Q: The target is a heavy metal transport/detoxification protein (modular protein) from Actinomycetes, possibly a single domain of it.

Target sequence: MTQPSDVSRNLPMASNDTGPAESPADPGAPVTGTYAVDGMTCGHCAHAVTQELSAVAGVRDVQVDLVAGGTSTVTVVSDAPLDEAAVTAALEEAGDYTLV

Starting antibody Fv, numbered sequentially along each chain: VH: QVQLVQSGAEVKKPGASVKVSCKASGYSHENGGISWVRQAPGQGIEWMGWIGLFSGETNYAQKVQGRVTMTTDRSTSTAYMDLRSLRSDDTAVYYCARAHLDYEDDKVPRVAITVWGQGTTVTVSS VL: DVVMTQSPLSLPVTLGQPASISCRSSQSLLHSDGHNFLNWFQQRPGQSPRRLIYKASNRASGVPDRFSGSGSGTDFTLKISRVEAEDVGFYYCMQNIQEPLTFGGGTKVEIK

Predicted structure:
């Protein structure tokens, strides 16, 4: 069993740096959302999803783990948690892909 | 959100041609296209074909094959539909619509129609 | 070609009451990926069509939740849970399982 101390030390400290009281949003504290998405079939689909989600306000990064013909995983790094409606709209624009 | 703005109404005589423009605004991606449909007065909706914005590939409905040409100008994000040899039964409202082209393992994509333009009335009368 | 048949052709409704529109296809719209390639569009008087539903049951962005789609294979339904005055107009189903894309003949919804 690998020592849990390395994972424990790093994860809590990174999370805890996110919130000075002076700002309603911490501009240096990105959040990560993970989305299960049906309907993607190929690399063109992954690029379309990346382009549309990257255009959503506050999105910094998008990664797609494509499972052709199945449920793919889309990971989005953003300034604040995304509205599910905004994610759904972007997937719809990319190619009528759907959240599971 | 994608918006599509079409050129204005046209009045034509039989035998003439009409060219309708459709300017897209918003994001484009490599699977994007424009589909054209029409709706004659008091009638249903008829699909005319599509053009891929990235590929320039076209596919025309059989009823208008040989009379229609669809083109794009990527620099202005504008699609065009040119219908030739007009007949009175070509009188309709012509719509462009945002299309998605899904090229799974097939050479022929599955096409979805999403956002529609405001329509362009074409009247063909003698 | 896939033939799309809507019923009823005319649907007078009372404000605040539910409405239901049927669409039947001449062949299955169910794809091997498990999705039904059936769409619903609304066309208000004097306006262009607006997409309500895609893949049989997914509401398009900005569509109120009083609209819902259901069905699979060859039989599909659009429901409006509580009709509002702004829901007057024509409703069309459309299949995109194969080309040519084909539409139902439309259903006119009007307030009685």
């Amino acid at each position: 069993m690998t020592q849990p101390s390395d994972v424990s030390r790093n994860l809590p400290m990174a999370s805890n740096d996110t919130g000075p009281a002076e700002s309603p949003a911490d501009p240096g504290a990105p959040v990560t959302g993970t989305y299960a998405v049906d309907g993607m079939t190929c690399g063109h689909c992954a690029h379309a999803v990346t382009q549309e989600l990257s255009a959503v306000a506050g999105v910094r990064d998008v990664q797609v783990d494509l499972v052709a013909g199945g449920t793919s995983t889309v990971t989005v790094v953003s300034d604040a948690p995304l509205d599910e409606a905004a994610v759904t709209a972007a997937l719809e624009e990319a190619g009528d892909y759907t959240l599971v | 959100q994608v918006q599509l703005v079409q050129s204005g109404a046209e009045v034509k005589k039989p035998g003439a041609s009409v060219k309708v423009s459709c300017k897209a605004s918003g994001y484009s991606h490599e699977n994007g296209g424009i589909s054209w449909v029409r709706q004659a007065p008091g009638q249903g909706i008829e699909w005319m074909g599509w053009i891929g914005l990235f590929s320039g590939e076209t596919n025309y409905a059989q009823k208008v094959q040989g009379r229609v040409t669809m083109t794009t100008d990527r620099s202005t994000s504008t699609a065009y539909m040119d219908l030739r040899s007009l007949r009175s039964d070509d009188t309709a409202v012509y719509y462009c619509a945002r299309a998605h082209l899904d090229y799974e393992d097939d050479k022929v994509p599955r096409v979805a129609i999403t956002v529609w333009g405001q329509g362009t009335t074409v009247t063909v009368s003698s | 070609d896939v033939v799309m048949t809507q019923s009823p052709l005319s649907l007078p409704v009372t404000l605040g009451q539910p409405a239901s529109i049927s669409c039947r296809s001449s062949q299955s719209l169910l794809h091997s990926d498990g999705h039904n390639f059936l769409n619903w569009f609304q066309q208000r008087p004097g306006q262009s069509p607006r997409r309500l539903i895609y893949k049989a049951s997914n509401r398009a962005s900005g569509v109120p939740d009083r609209f819902s789609g259901s069905g699979s294979g060859t039989d599909f339904t659009l429901k409006i849970s509580r009709v509002e005055a702004e829901d007057v107009g024509f409703y069309y189903c459309m299949q995109n399982i194969q080309e040519p894309l084909t539409f139902g003949g439309g259903t006119k919804v009007e307030i009685k």

A: All structures and binding effects here are a model's predictions, presumably reasonable but not measured.

Q: Is the antibody predicted to attach better after VL Y54E/A60P?

A: No, less well. Framework VL Tyr54 lies against target Glu92, Asp96 and Thr98, while VL Ala60 in CDR-L2 grazes Glu92. The mutant cannot be placed reliably. Glutamate may be repelled by this acidic patch, or proline may strain the loop.

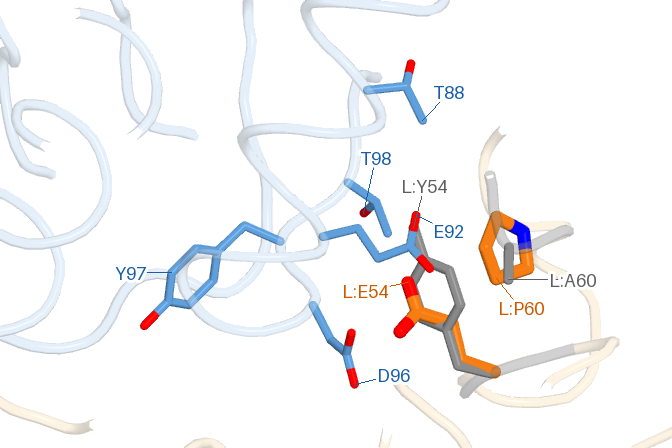
VL Y54E/A60P on the reference pose near target Glu92, Asp96 and Thr98, with old side chains gray, new ones orange and target residues blue. Each close-up shows one of several predicted models, with close polar atoms joined by dashes; the text follows the consensus of the predictions, so the two can differ.

Q: True or false: VH R98L would cost some predicted binding.

A: True, binding is lost. VH Arg98 in CDR-H3 forms a salt bridge with target Glu93. Uncharged leucine cannot replace it, which probably explains why the pose becomes uncertain.

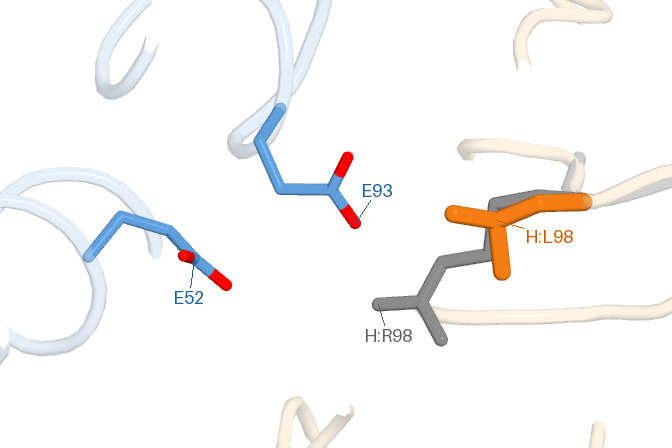
VH R98L on the reference pose, with target Glu52 and Glu93.

Q: Does VH N31D strengthen the predicted hold on the target?

A: No, it weakens it. VH Asn31 in CDR-H1 only brushes target His44, Cys45 and Ala48, yet aspartate leaves no dependable pose. Extra negative charge may be unwelcome against an already acidic target.

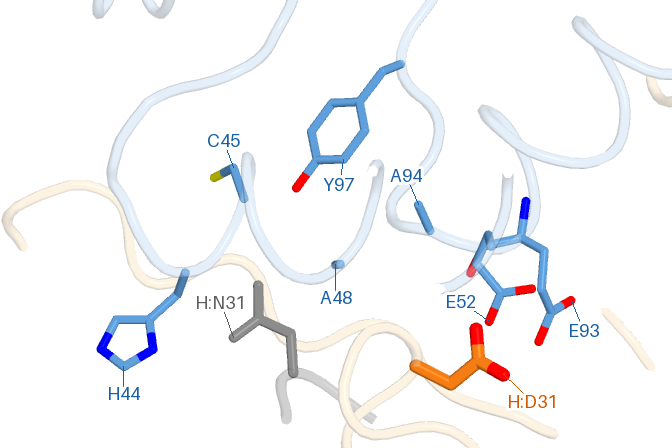
VH N31D on the reference pose, with target His44, Cys45 and Ala48.

Q: Should VH G32N be considered a downgrade from the reference?

A: No, a predicted upgrade, and it becomes the reference. Neither glycine nor asparagine at this CDR-H1 position touches the target steadily. Nearby, VH His29 gains a hydrogen bond to target Glu52, giving up one to the Glu93 backbone and its packing on Ala94. VH His100 also stops packing on Glu93. The benefit may be indirect, through the loop's shape.

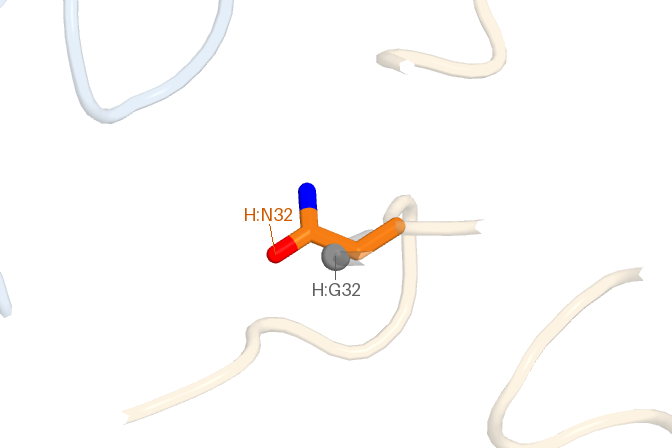
VH G32N, with no target residue close enough to draw.

Q: After VH Y103W, is attachment expected to improve?

A: No, it is far poorer. VH Tyr103 in CDR-H3 makes only glancing contact with target Thr41 and Cys42, and with tryptophan no clear pose emerges. The larger ring might disturb the loop, but such light contacts do not explain the drop.

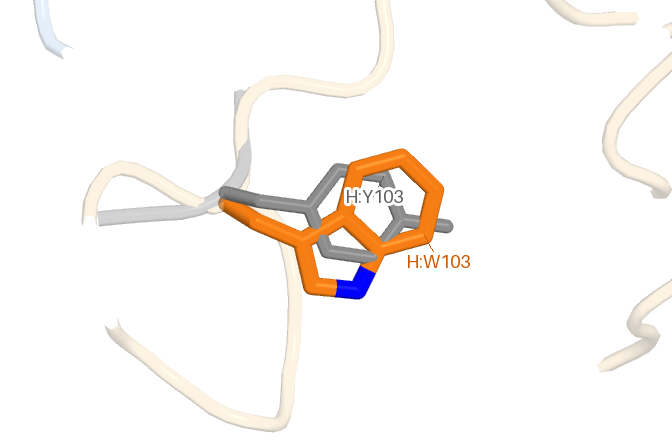
VH Y103W on the reference pose, with no target residue close enough to draw.

Q: True or false: VH H29F/N31T would cost predicted binding.

A: True, a great deal. In CDR-H1, VH His29 rests on target Ala48, Gln51 and Glu52 and hydrogen-bonds to the latter two, while VH Asn31 now skims Tyr97. The mutant has no trustworthy placement. Phenylalanine cannot make those bonds, though threonine may share the blame.

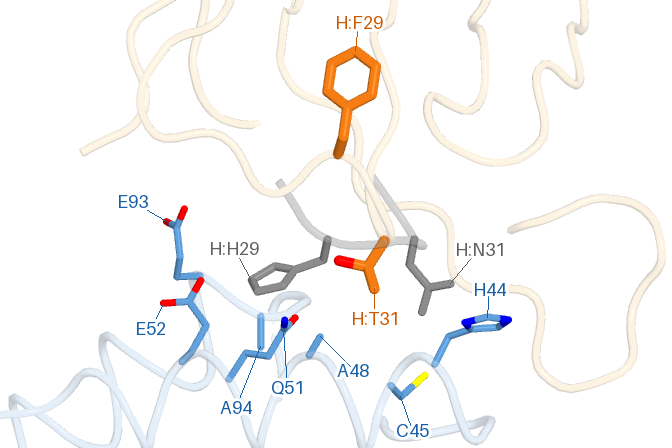
VH H29F/N31T on the reference pose, with target Ala48, Gln51 and Glu52.

Q: Does VL S61G strengthen the modelled hold?

A: No, it gets weaker. Serine and glycine at this CDR-L2 position make the same backbone hydrogen bond to target Glu92, and VL Tyr54 and Asn58 even gain packing on Thr98. The contacts do not account for the loss; glycine may loosen the loop.

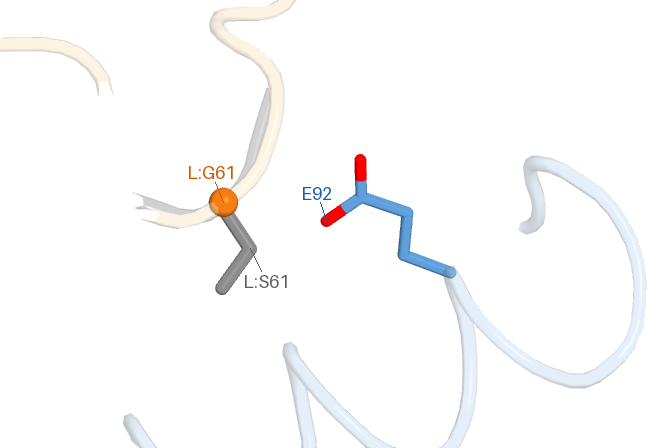
VL S61G beside target Glu92, with the reference laid onto the mutant's pose.

Q: Is VH Y27S a predicted downgrade?

A: Yes, a large one. VH Tyr27 in CDR-H1 hydrogen-bonds to target Gln51, and with serine the antibody's position is unresolved. Serine keeps a hydroxyl but probably lacks the reach, and the ring may also support the loop.

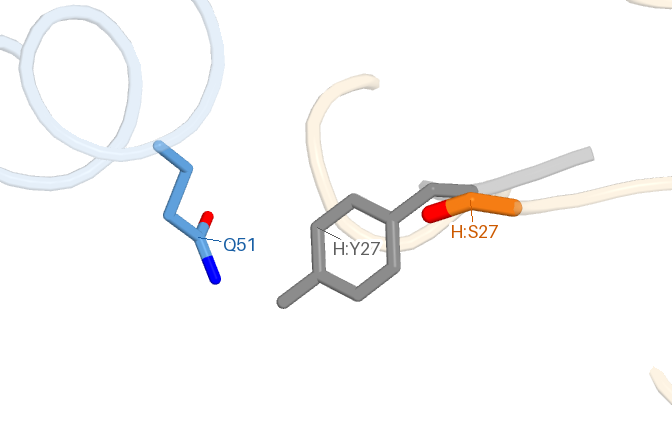
VH Y27S on the reference pose, with target Gln51.

Q: Is the antibody predicted to attach better with VH Y103E/VL Y54G?

A: No, far less well. VH Tyr103 lightly touches target Thr41 and Cys42, and VL Tyr54 packs against Glu92 and Asp96. No convincing pose remains. Both rings are gone and a negative charge is added, so the cause cannot be singled out.

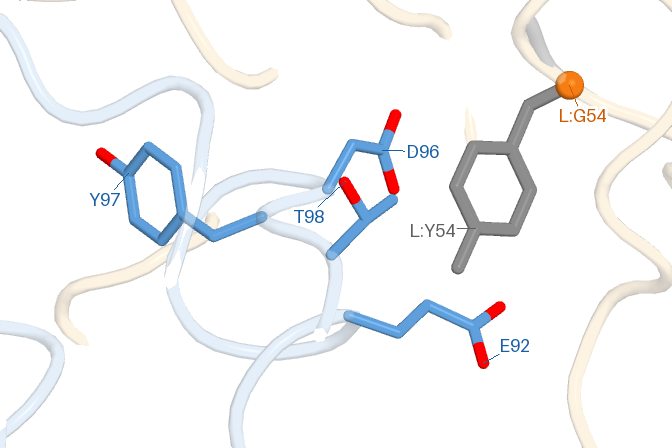
VL Y54G on the reference pose, with target Glu92 and Asp96.

Q: True or false: VL Y54N/A60R would cost predicted binding.

A: False; it gains binding and becomes the reference. VL Asn54 replaces the tyrosine's packing with a hydrogen bond to target Asp96. Where alanine hardly reached Glu92, VL Arg60 packs against it and forms a salt bridge with Asp96. A donor and a positive charge plausibly suit this acidic patch, though neither substitution can take sole credit.

Elsewhere, VH His100 gains a hydrogen bond to the target's Ala94 backbone. VH Asp102 moves its hydrogen bond from Thr41 to Tyr97 and packs on Cys45, while VL Arg51 loses its salt bridge with Glu92.

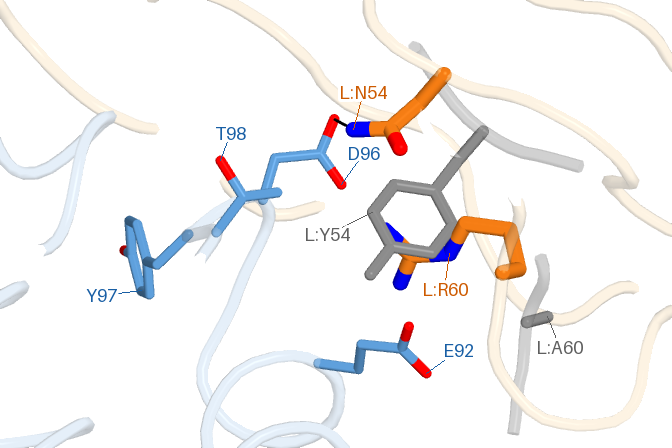
VL Y54N/A60R, with target Glu92, Asp96, Tyr97 and Thr98.

Q: Does VH T114R strengthen the predicted hold?

A: No, it weakens it. VH Thr114 in CDR-H3 grazes target Asp96, whereas arginine hydrogen-bonds to the backbones of Glu92 and Glu93 and packs on Glu93. However, VH His100 swaps its bond to Ala94 for one to Tyr97, and VH Asp102 leaves Cys45 and its Tyr97 bond for Thr41. The new contacts seem to come at the price of a better loop arrangement.

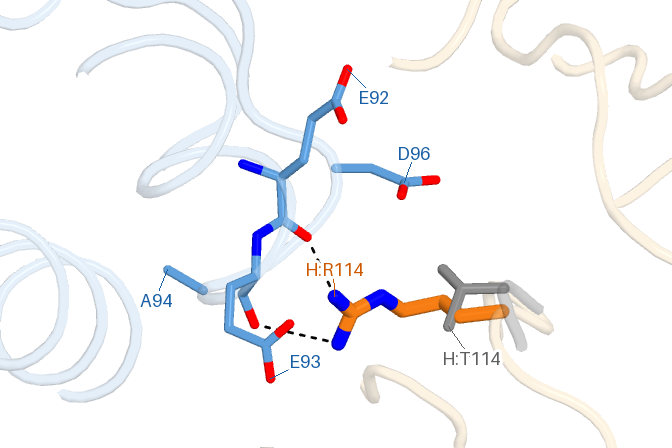
VH T114R, with target Glu92, Glu93, Ala94 and Asp96.

Q: Should VL D33R/N54V count as a downgrade?

A: Yes, a large predicted one. VL Asp33 in CDR-L1 barely reaches target Gly69, while arginine rests on Ala68 and Gly69. VL Val54 touches Asp96 but cannot keep asparagine's hydrogen bond. VH Asp102 loses packing on Cys45 and Tyr97, and VH Ala112 on Asp96, despite gains that include a salt bridge from VL Arg60 to Glu92. The missing hydrogen bond may matter, but either substitution could be responsible.

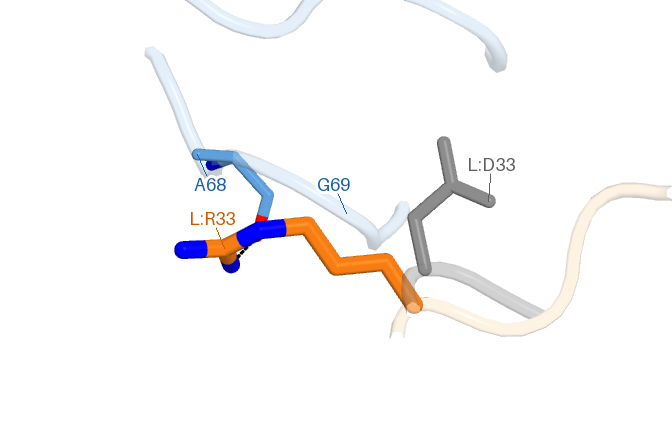
VL D33R near target Ala68 and Gly69, with the reference laid onto the mutant's pose.

Q: After VH D102S, is attachment expected to be better?

A: No, much worse. VH Asp102 in CDR-H3 packs against target Cys45 and Tyr97 and hydrogen-bonds to Tyr97. Serine only skims Gly39 and Thr41. VH His100 also loses its bond to Ala94, although VL Arg60 gains a salt bridge with Glu92. Aspartate's carboxylate probably helps seat the loop.

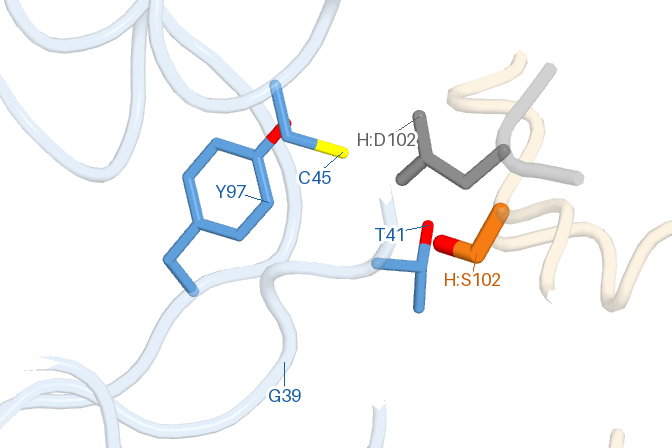
VH D102S, with target Gly39, Thr41, Cys45 and Tyr97.

Q: True or false: VH H29F alone would cost predicted binding.

A: True, and heavily. Phenylalanine keeps histidine's packing on target Ala48 and Glu52 and adds Gln51, but the hydrogen bond to Glu52 disappears. VH His100 loses its Ala94 bond, and VH Asp102 shifts toward Thr41. Together with H29F/N31T, this suggests that the position needs a ring that can hydrogen-bond.

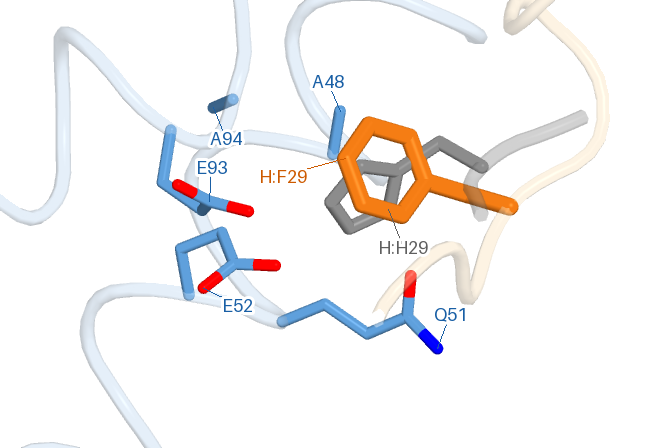
VH H29F, with target Ala48, Gln51 and Glu52.

Q: Does VH D102G strengthen the modelled hold?

A: No, it gets weaker. Glycine gives up aspartate's contacts with target Cys45 and Tyr97 and merely brushes Thr41. As with serine, VH His100 loses its Ala94 bond and VL Arg60 gains the Glu92 salt bridge. Both results point to the carboxylate, but the contacts do not show why glycine costs less.

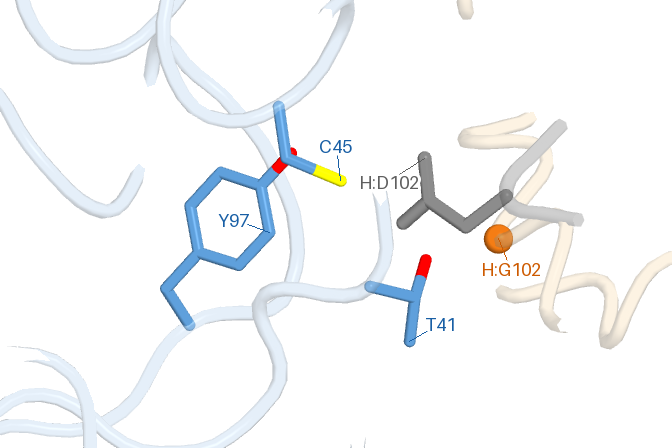
VH D102G, with target Thr41, Cys45 and Tyr97.

Q: Is VH E30T/VL K55M a predicted downgrade?

A: Yes, a steep one. VH Glu30 in CDR-H1 packs against and hydrogen-bonds to target His44, which threonine hardly touches. VL Lys55 in CDR-L2 hydrogen-bonds to the Asp96 backbone, whereas methionine only grazes Gly39 and Asp96. VH Asp102 also trades Cys45 and Tyr97 for Thr41. Each substitution removes a hydrogen bond, so either or both could matter.

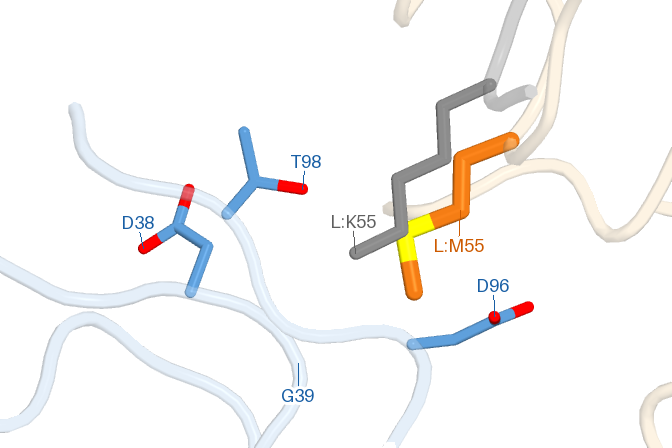
VL K55M, with target Asp38, Gly39, Asp96 and Thr98.

Q: Is the antibody predicted to attach better after VH S28I?

A: Yes, and this mutant becomes the reference. Neither serine nor isoleucine at this CDR-H1 position contacts the target steadily, so the contacts offer no explanation. Isoleucine might steady the backbone between VH Tyr27 and His29.

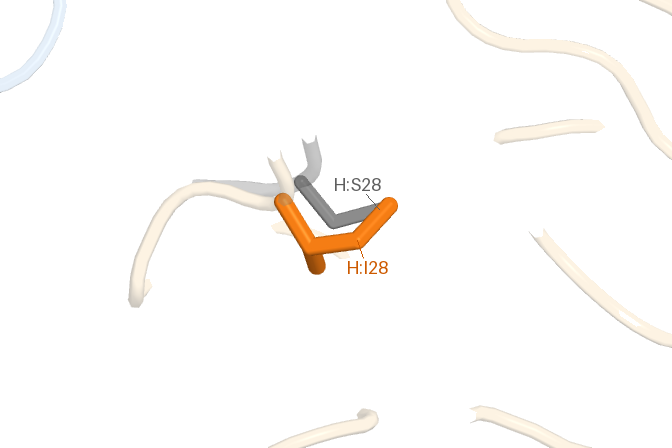
VH S28I, with no target residue close enough to draw.

Q: True or false: VH R98S/VL R59Y would cost predicted binding.

A: True, a lot is lost. VH Arg98 forms the salt bridge with target Glu93, and VL Arg59 in CDR-L2 lightly touches Glu92. The mutant cannot be positioned with confidence. Losing the bridge fits the R98L result, though removing a second positive charge may contribute.

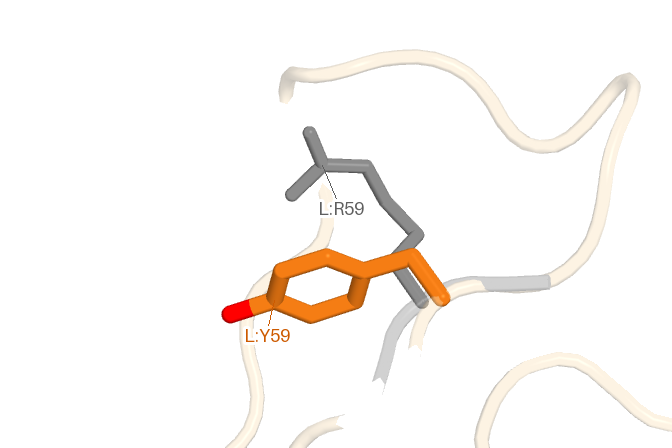
VL R59Y on the reference pose, with no target residue close enough to draw.

Q: Which design comes out best overall?

A: The one carrying VH S28I/G32N and VL Y54N/A60R. It is predicted to bind far better than the starting antibody, with a confidently modelled interface.

Its sequences: VH: QVQLVQSGAEVKKPGASVKVSCKASGYIHENNGISWVRQAPGQGIEWMGWIGLFSGETNYAQKVQGRVTMTTDRSTSTAYMDLRSLRSDDTAVYYCARAHLDYEDDKVPRVAITVWGQGTTVTVSS VL: DVVMTQSPLSLPVTLGQPASISCRSSQSLLHSDGHNFLNWFQQRPGQSPRRLINKASNRRSGVPDRFSGSGSGTDFTLKISRVEAEDVGFYYCMQNIQEPLTFGGGTKVEIK

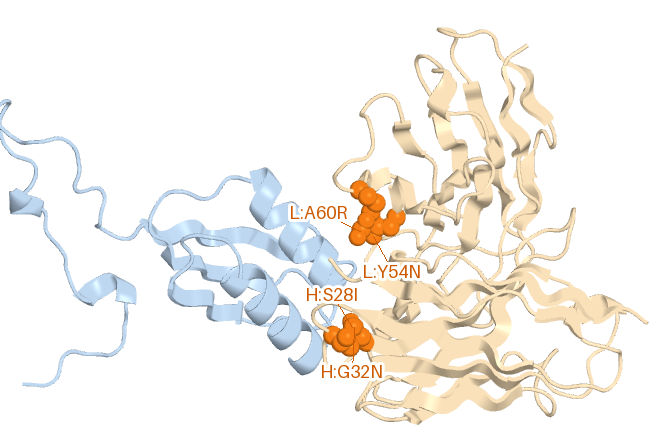
The whole final complex, with the target pale blue, the antibody pale orange and side chains that differ from the start as orange spheres.

Q: What does this target want from a binder?

A: The predictions favor positive charges and hydrogen-bond donors around target Glu92, Glu93 and Asp96. VH Arg98 pairs with Glu93, and VL Arg51 and Arg60 with Asp96. VL Asn54 and Lys55 hydrogen-bond to Asp96, and VL Ser61 to Glu92.

Along the target's helix from His44 to Glu52, they favor long or aromatic side chains with polar groups: VH Glu30 at His44, VH Tyr27 at Gln51 and VH His29 at Glu52. In CDR-H3, they favor VH Asp102 against Cys45 and Tyr97, VH His100 bonded to the Ala94 backbone, and VH Tyr103 beside Thr41. VH Ile28 and Asn32 appear to help without steady contact.

They argue against replacing hydrogen-bonding or salt-bridging side chains with nonpolar or smaller ones, and against aspartate at VH position 31, tryptophan at VH 103 or glycine at VL 61. Arginine does not help everywhere, either: at VH 114 it adds contacts, yet rearranges those of CDR-H3 and lowers predicted binding.